Notebook: a nanobody against a Bacillota nucleotidyltransferase domain protein

The target is a nucleotidyltransferase domain-containing protein from Bacillota. The chemical problem at this site is its mixed character. Nonpolar side chains (Leu13, Leu17, Leu37, Ile115) lie close to charged ones (Arg43, Lys112, Glu113), and there are backbone groups that can take part in hydrogen bonds. A binder has to satisfy all three kinds of surface at once.

Target sequence: MSKEVVQVRILELNHILEELRSALCHIFGNKLNHIWLYGSYARGDNDEESDLDILALVDLSKNELAAYRREVSDLSSELDLQYGVLLSIKLQDTETFHRYSDSLPFFQNVIKEGISIV

The binder is a nanobody of 124 residues, numbered here sequentially along the chain.

Starting binder sequence: QVQLQESGGGLVQAGGSLRLSCAASGRTSSTYAMGWFRQAPGKEREFVATVIVSNGLTVYADFVKGRFTLSRDNAKNMVYLQMNSLKPEDTAVYYCGALERPGGLFSPELVDYWGQGTQVTVSS

Modelled complex:
Amino acid sequence: MSKEVVQVRILELNHILEELRSALCHIFGNKLNHIWLYGSYARGDNDEESDLDILALVDLSKNELAAYRREVSDLSSELDLQYGVLLSIKLQDTETFHRYSDSLPFFQNVIKEGISIV
Amino acid sequence: QVQLQESGGGLVQAGGSLRLSCAASGRTSSTYAMGWFRQAPGKEREFVATVIVSNGLTVYADFVKGRFTLSRDNAKNMVYLQMNSLKPEDTAVYYCGALERPGGLFSPELVDYWGQGTQVTVSS
Repeated sequence: MSKEVVQVRILELNHILEELRSALCHIFGNKLNHIWLYGSYARGDNDEESDLDILALVDLSKNELAAYRREVSDLSSELDLQYGVLLSIKLQDTETFHRYSDSLPFFQNVIKEGISIV
Repeated sequence: QVQLQESGGGLVQAGGSLRLSCAASGRTSSTYAMGWFRQAPGKEREFVATVIVSNGLTVYADFVKGRFTLSRDNAKNMVYLQMNSLKPEDTAVYYCGALERPGGLFSPELVDYWGQGTQVTVSS
């Protein structure tokens, strides 16, 4: 892999994540509790087919979160198209995350290996 | 197995800039992340900035506030910390650290290799 290709991809990842953080902050405002990057990108073993896995913790109920799925899906599609990535954004209510963070393997794995970008 | 050598520390007046360098040598192919930590007198070593070497994801401590920039030269196994707008509270020994495994990005306790440190002193 050439230096130029590697440097371009490095700059794009950090830029993509900052743009994502800003957009989620715009959508959820002060209800946005936390954004976790997890999966292969957080572990550093990602490839060109890997999803960019995001867990957004939001201080809203499950029912309230359902109303945002279309808007977040549209954001994901826009960034996917713009940057050629495979964003996978999961919305999670903060209450459920904290209630099960010590018992559900998925939440435990996010805490253990994830990287907080908020 | 990995040796880290810091350079670039020194004495600088408040508002000034320094650029720290860290050269990695030895068996570097298994390195997950490299970065900078610092330790002020009487304080514990704390996270400053780290980069995942394979994909370039860079994470900064909150106190950086855009004043420091981490960069990496993959071909030379070099990591740089450009420190601008330095304040007296930035005075510390700065350590280069390397991690072989995920899960220790912010935790000095989980860093696998340390350099010997370089002193940064910021006078008012």

In the starting model, binder Tyr32 in CDR1 hydrogen-bonds to the backbone of target Ala42 and lies against target Arg43. CDR2 supplies most of the other contacts through Ile52, Ser54, Asn55, Gly56, Leu57 and Thr58. CDR3 adds Pro102, against Arg43, and Leu105, against Ile115. Each step below tests replacements on the reference, meaning the best design so far. The structures and the direction of every binding change are computed predictions, and no measurement has confirmed them.

1. Step 1 tests Y32G/S54R, in CDR1 and CDR2. Binding of the target after Y32G/S54R is predicted to deteriorate by a wide margin, so the reference stays. In the reference, Tyr32 bonds to the backbone of target Ala42 and covers Arg43, while Ser54 hydrogen-bonds to the backbone of Gly44. The variant yields no reliable model of the interface. Glycine has no side chain to replace what tyrosine offers, which probably contributes, but the pair cannot be separated.

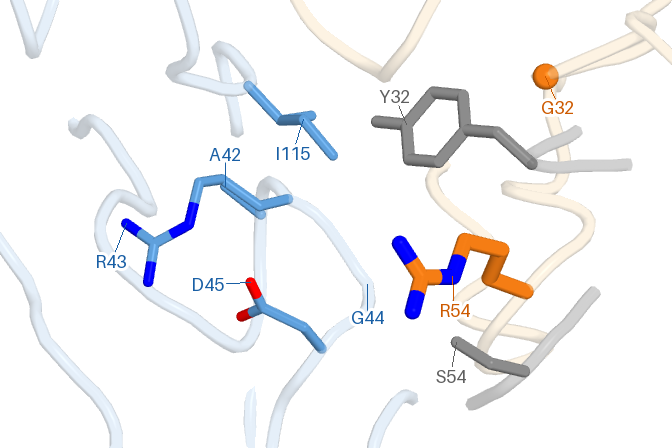
Close-up of Y32G and S54R, with the old side chains gray, the new ones orange and target residues Ala42, Arg43, Gly44, Asp45 and Ile115 blue. Here and below, any dashes link polar atoms that lie close in one sampled model; a bond that most other predictions lack is treated as absent in the text.

2. Step 2 tests I52T alone, in CDR2. For the I52T variant, the predicted affinity declines sharply, and the reference is kept. Ile52 sits against target Ala42, a small nonpolar contact. With threonine the model no longer settles on a trustworthy placement. Threonine is more polar than isoleucine and offers less nonpolar surface, which may be why it fails to hold this spot. As the only replacement made, it carries the whole predicted loss.

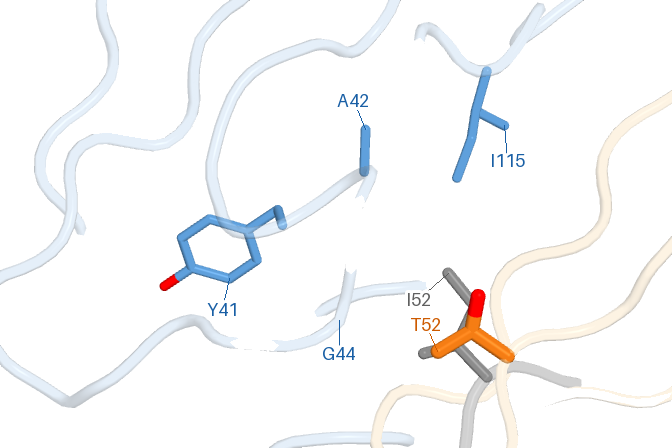
Close-up of I52T with target residues Tyr41, Ala42, Gly44 and Ile115.

3. Step 3 tests G56S/F106I, one replacement in CDR2 and one in CDR3. If G56S/F106I is tested, it should come out far behind the reference, which is retained. Gly56 makes a hydrogen bond from its own backbone to target Asn14; Phe106 only grazes Ile115. Neither new residue can be placed with confidence. Serine adds a side chain where there was none, and that extra bulk may disturb the backbone contact, though the isoleucine could also be at fault.

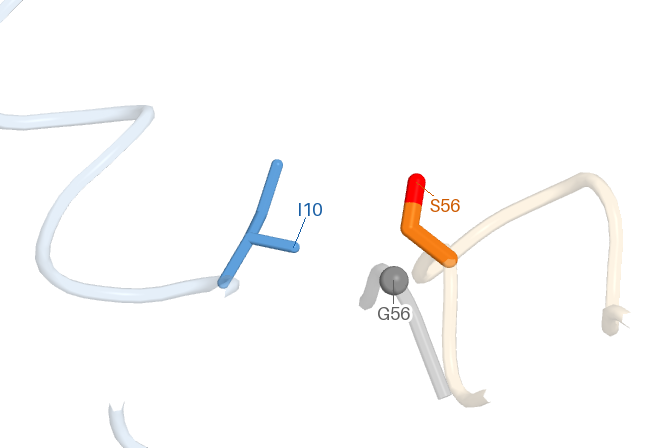
Close-up of G56S with target residue Ile10.

4. Step 4 tests N55S/T58Y, both in CDR2. Against the reference, the N55S/T58Y variant is predicted to lose heavily on affinity, and it is set aside. Asn55 is a busy residue: it lies against target Leu13, hydrogen-bonds to the backbone of Tyr41 and hydrogen-bonds to Asn46. Thr58 bonds through its backbone to Asn14. The variant's interface cannot be modelled reliably. Serine is shorter than asparagine and lacks its amide, so it probably cannot cover the same contacts; the part played by the much larger Tyr58 is unknown.

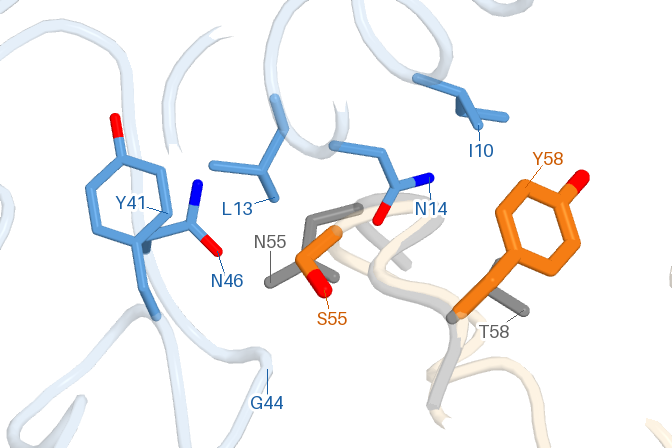
Close-up of N55S and T58Y, the variant laid onto the earlier design's pose, with target residues Ile10, Leu13, Asn14, Tyr41, Gly44 and Asn46.

5. Step 5 tests S54T/F106R, in CDR2 and CDR3. With S54T/F106R in place, the binder is predicted to outperform the reference, and it becomes the new reference. Thr54 keeps the hydrogen bond that Ser54 made to the backbone of target Gly44. At 106, phenylalanine's slight contact with Ile115 gives way to an arginine that hydrogen-bonds to the backbone of Ser116 and lies against that residue. Leu57 also gains contact with Leu13. The new polar contact at 106 is a likely source of the gain, but the two replacements were not tested apart.

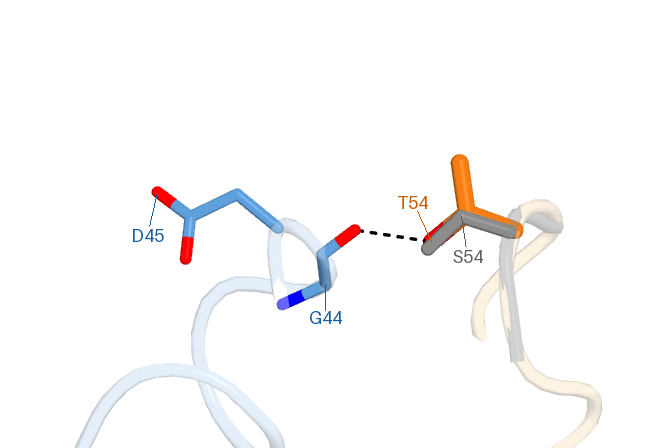
Close-up of S54T with target residues Gly44 and Asp45.

6. Step 6 tests Y32F/L57D, in CDR1 and CDR2. The Y32F/L57D variant is predicted to engage the target much less strongly than the reference does, so nothing is carried forward. Leu57 now touches target Leu13, Leu17, Leu37 and Ile115, an entirely nonpolar set, and Tyr32 holds its bond to Ala42 and its place against Arg43. The variant has no dependable pose. Putting a negative charge among four nonpolar side chains is the probable fault. Phe32 keeps the ring but loses the hydroxyl, and its share stays open.

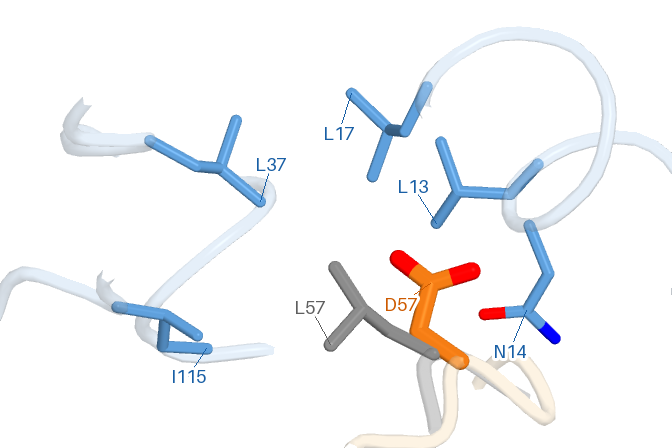
Close-up of L57D, the variant laid onto the earlier design's pose, with target residues Leu13, Asn14, Leu17, Leu37 and Ile115.

7. Step 7 tests L57R/G103A, in CDR2 and CDR3. Binding of the target after L57R/G103A is predicted to deteriorate greatly, and the reference stands. Leu57 has the same four nonpolar neighbors as before, while Gly103 lies only lightly near target Lys112 and Glu113. Again no firm interface emerges from the model. A positive charge probably suits that nonpolar group as poorly as a negative one would, although Ala103 was changed at the same time.

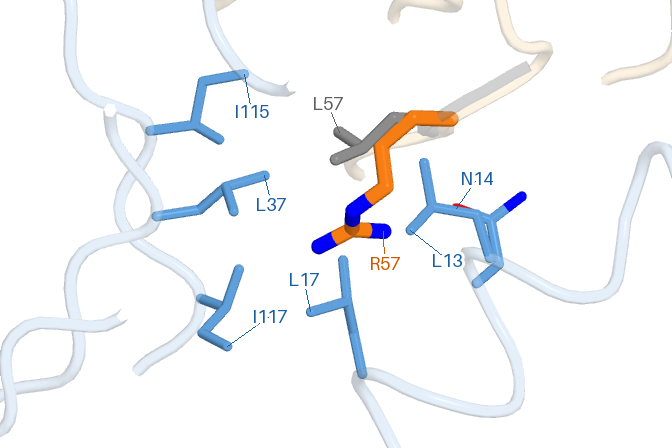
Close-up of L57R, the variant laid onto the earlier design's pose, with target residues Leu13, Asn14, Leu17, Leu37, Ile115 and Ile117.

8. Step 8 tests L57I alone, in CDR2. For the L57I variant, the predicted affinity improves, and it becomes the new reference. Ile57 still touches target Leu13, Leu17 and Leu37, but exchanges Ile115 for Tyr41. Asn55 loses its contact with Leu13. Isoleucine is as nonpolar as leucine and about the same size, which fits its being accepted here. Why it should be better is not evident from the contacts, which shift rather than grow.

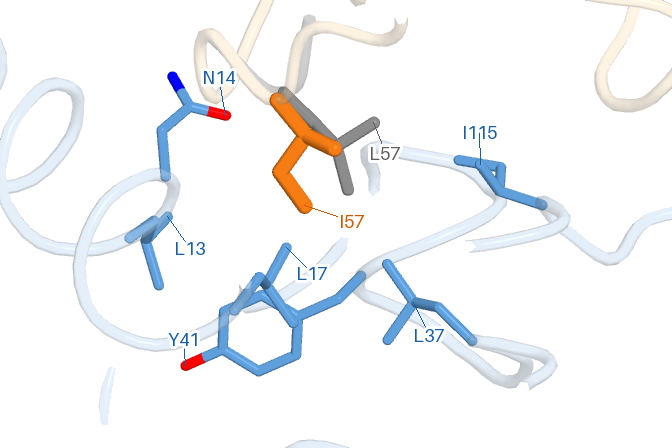
Close-up of L57I with target residues Leu13, Asn14, Leu17, Leu37, Tyr41 and Ile115.

9. Step 9 tests T54Y/P102I, in CDR2 and CDR3. If T54Y/P102I is tested, it should come out far behind the reference, which remains in place. Thr54 hydrogen-bonds to the backbone of target Gly44, and Pro102 lies against Arg43 and Glu113. Neither replacement can be positioned with any certainty. Tyrosine is far larger than threonine and may not fit where the small side chain did, but Ile102 could equally account for some or all of the loss.

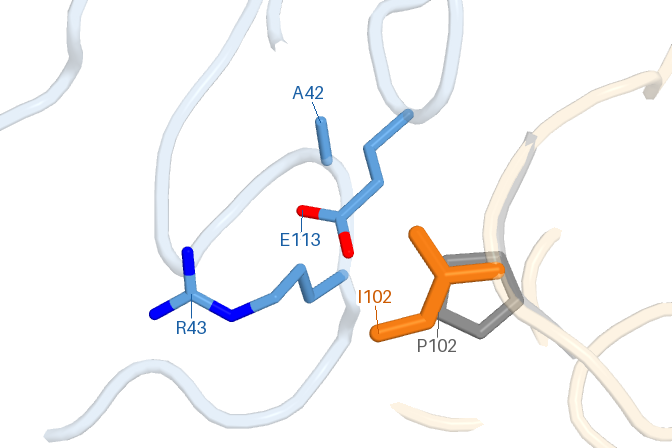
Close-up of P102I, the variant laid onto the earlier design's pose, with target residues Ala42, Arg43 and Glu113.

10. Step 10 tests G103P/L105Q, both in CDR3. Against the reference, the G103P/L105Q variant is predicted to lose on affinity, plainly though not drastically, and the reference is unchanged. Leu105 rests against target Ile115; Gln105 gives that up for a slight touch on Ile111. Pro103 keeps only a faint contact with Lys112. Val59 newly meets Ile115, without making up the difference. A polar amide is probably a poor partner for Ile115, though Pro103 may share the blame.

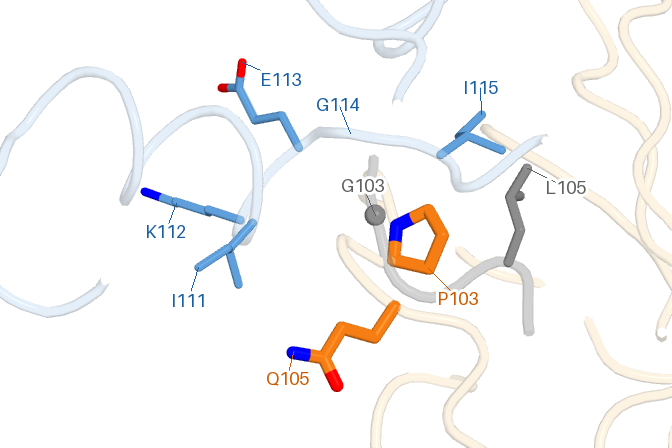
Close-up of G103P and L105Q with target residues Ile111, Lys112, Glu113, Gly114 and Ile115.

11. Step 11 tests I52L/G104D, in CDR2 and CDR3. With I52L/G104D in place, the binder is predicted to underperform the reference by a large margin, and it is dropped. Leu52 touches the same target residues as Ile52 did, Ala42 and Ile115. Position 104 has no lasting contact with the target before or after. The contacts therefore do not explain the predicted loss, and nothing here shows which replacement causes it.

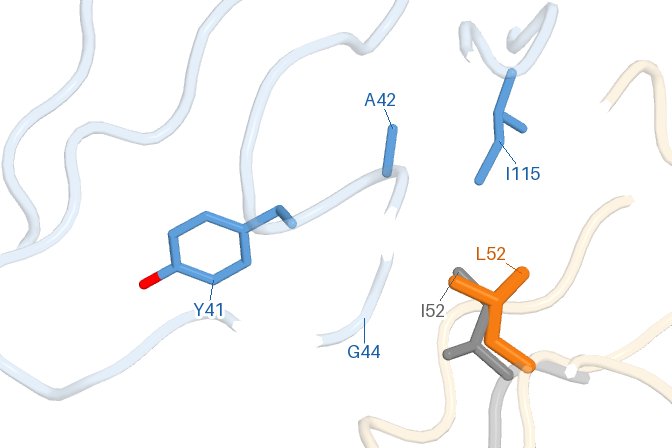
Close-up of I52L with target residues Tyr41, Ala42, Gly44 and Ile115.

12. Step 12 tests Y32S/N55Q, in CDR1 and CDR2. The Y32S/N55Q variant is predicted to engage the target far less strongly than the reference does, so the reference holds. Tyr32 bonds to the backbone of target Ala42 and covers Arg43; Asn55 bonds to the backbone of Tyr41 and to Asn46. The altered interface cannot be modelled with confidence. Serine keeps a hydroxyl but has no ring to lie against Arg43, a plausible cause. Gln55 has the same amide on a longer chain, and its effect is not isolated.

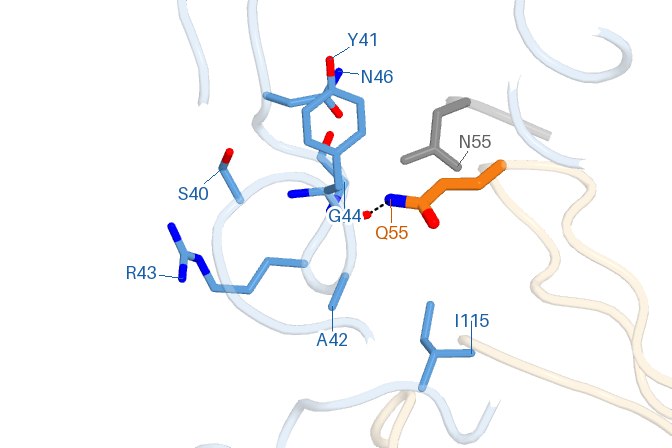
Close-up of N55Q with target residues Ser40, Tyr41, Ala42, Arg43, Gly44, Asn46 and Ile115.

13. Step 13 tests L105V alone, in CDR3. Binding of the target after L105V is predicted to remain comparable, and the reference keeps its leucine. Leu105 lies against target Ile115, and so does Val105. Valine is smaller but still nonpolar, which probably suffices for this single contact.

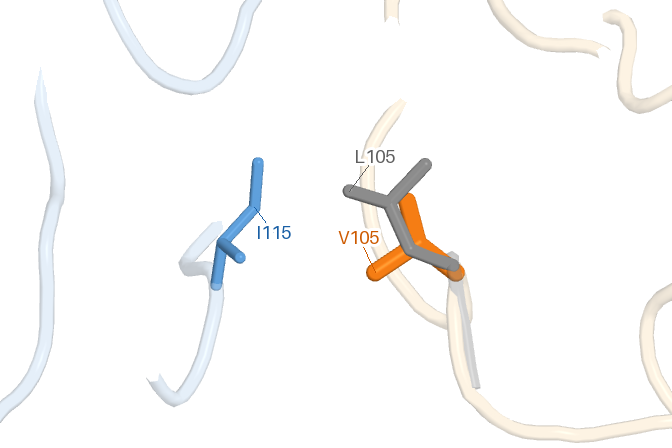
Close-up of L105V with target residue Ile115.

14. Step 14 tests G56N/L105V, in CDR2 and CDR3. For the G56N/L105V variant, the predicted affinity declines steeply, and the reference is retained. Gly56 had its backbone hydrogen bond to target Asn14, and Leu105 its contact with Ile115. In the variant the binder moves to a different placement and both are gone. Since L105V alone was level, suspicion falls on Asn56, whose added side chain may not be tolerated where glycine sat.

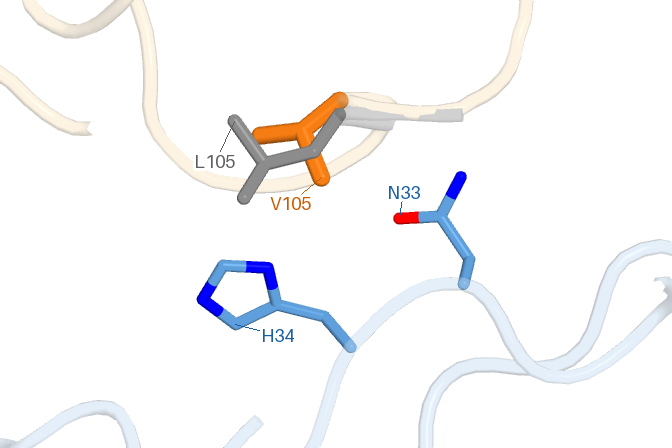
Close-up of L105V, the old binder laid onto the new pose, with target residues Asn33 and His34.

15. Step 15 tests I57R/P102W, in CDR2 and CDR3. If I57R/P102W is tested, it should come out far behind the reference, which is left as it was. Ile57 touches target Leu13, Leu17, Leu37 and Tyr41, and Pro102 lies against Arg43 and Glu113. No credible arrangement is found for either new side chain. A charged arginine is again likely to be unwelcome among the leucines, but the bulky Trp102 cannot be cleared.

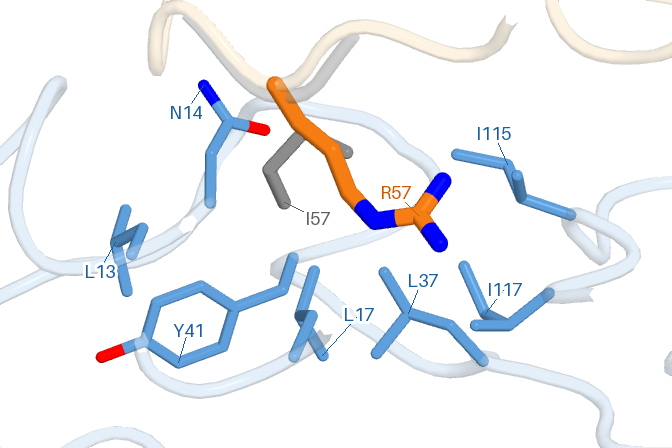
Close-up of I57R, the variant laid onto the earlier design's pose, with target residues Leu13, Asn14, Leu17, Leu37, Tyr41, Ile115 and Ile117.

16. Step 16 tests T54R/G103E, in CDR2 and CDR3. Against the reference, the T54R/G103E variant is predicted to lose badly on affinity, and it goes no further. On contacts alone this is surprising. Arg54 keeps the hydrogen bond to the backbone of target Gly44 and adds contact with Asp45; Glu103 lies against Lys112; Asn55 regains Leu13, and Thr58 gains a hydrogen bond to Asn14. The contacts do not explain the result, which warns against judging a design by their number.

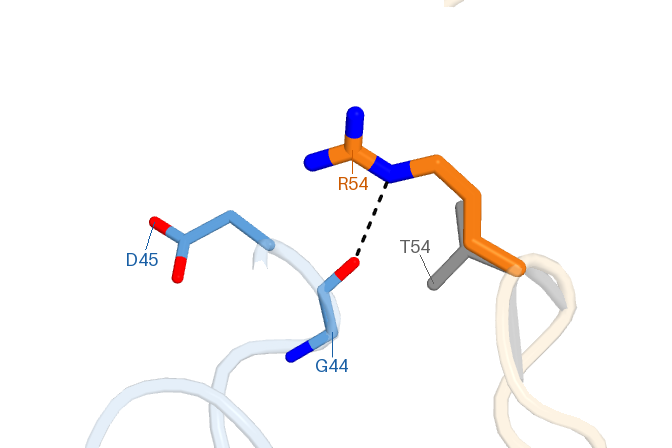
Close-up of T54R with target residues Gly44 and Asp45.

17. Step 17 tests L105V/L110R, both in CDR3. With L105V/L110R in place, the binder is predicted to outperform the reference, and it becomes the new reference. Val105 keeps the contact with target Ile115. Leu110 had no lasting contact, and Arg110 merely brushes Lys112, a residue of like charge. L105V alone was level, so the gain seems to need Arg110, alone or together with Val105. The contacts do not show how it helps.

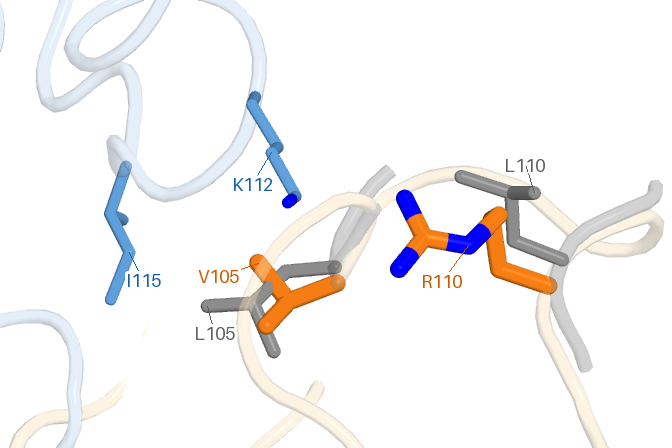
Close-up of L105V and L110R with target residues Lys112 and Ile115.

The best design overall is therefore the one from step 17, carrying S54T, L57I, L105V, F106R and L110R. It is predicted to bind far better than the starting binder.

Final binder sequence: QVQLQESGGGLVQAGGSLRLSCAASGRTSSTYAMGWFRQAPGKEREFVATVIVTNGITVYADFVKGRFTLSRDNAKNMVYLQMNSLKPEDTAVYYCGALERPGGVRSPERVDYWGQGTQVTVSS

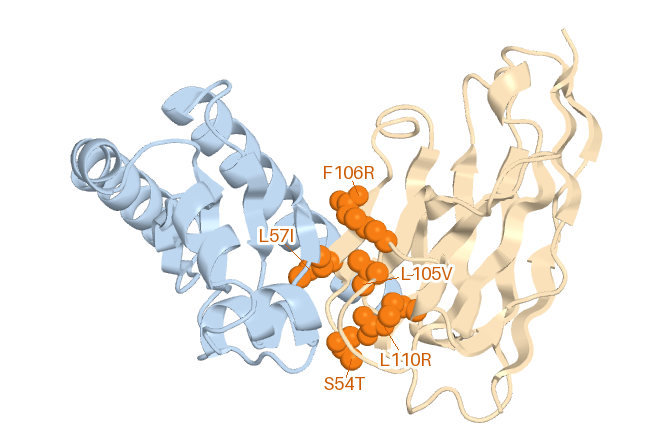
The whole final complex, target pale blue and binder pale orange, with the side chains that differ from the start shown as orange spheres.

What this target wants from a binder, as far as the predictions go, is a CDR2 that fits closely, with CDR1 and CDR3 supporting it. Position 57 should be nonpolar, with isoleucine favored over leucine, because it meets Leu13, Leu17, Leu37 and Tyr41; both charges tried there came with large predicted losses, though always beside another replacement. Position 52 favors isoleucine: threonine alone is predicted to be much worse, and leucine failed in company with Asp104. Position 54 favors a small hydroxyl side chain that reaches the backbone of Gly44, while arginine and tyrosine fared badly in pairs.

Asn55, with its bonds to Tyr41 and Asn46, is best kept, as neither a shorter nor a longer polar side chain did well in combination. Gly56 should stay glycine, with the evidence against asparagine stronger than that against serine. Tyr32 combines a ring against Arg43 with a hydrogen bond to Ala42, and no substitute that lacked either feature succeeded, though none was tested alone.

In CDR3, position 105 needs a modest nonpolar side chain against Ile115, and leucine and valine serve about equally. Arginine at 106 is favored for its contacts with Ser116, and arginine at 110 for reasons still unclear. Pro102 and Gly103 are safest left alone, since every replacement there belonged to a losing pair. Above all, the predictions favor keeping charge away from the leucine cluster and bulk away from the tight turns of CDR2.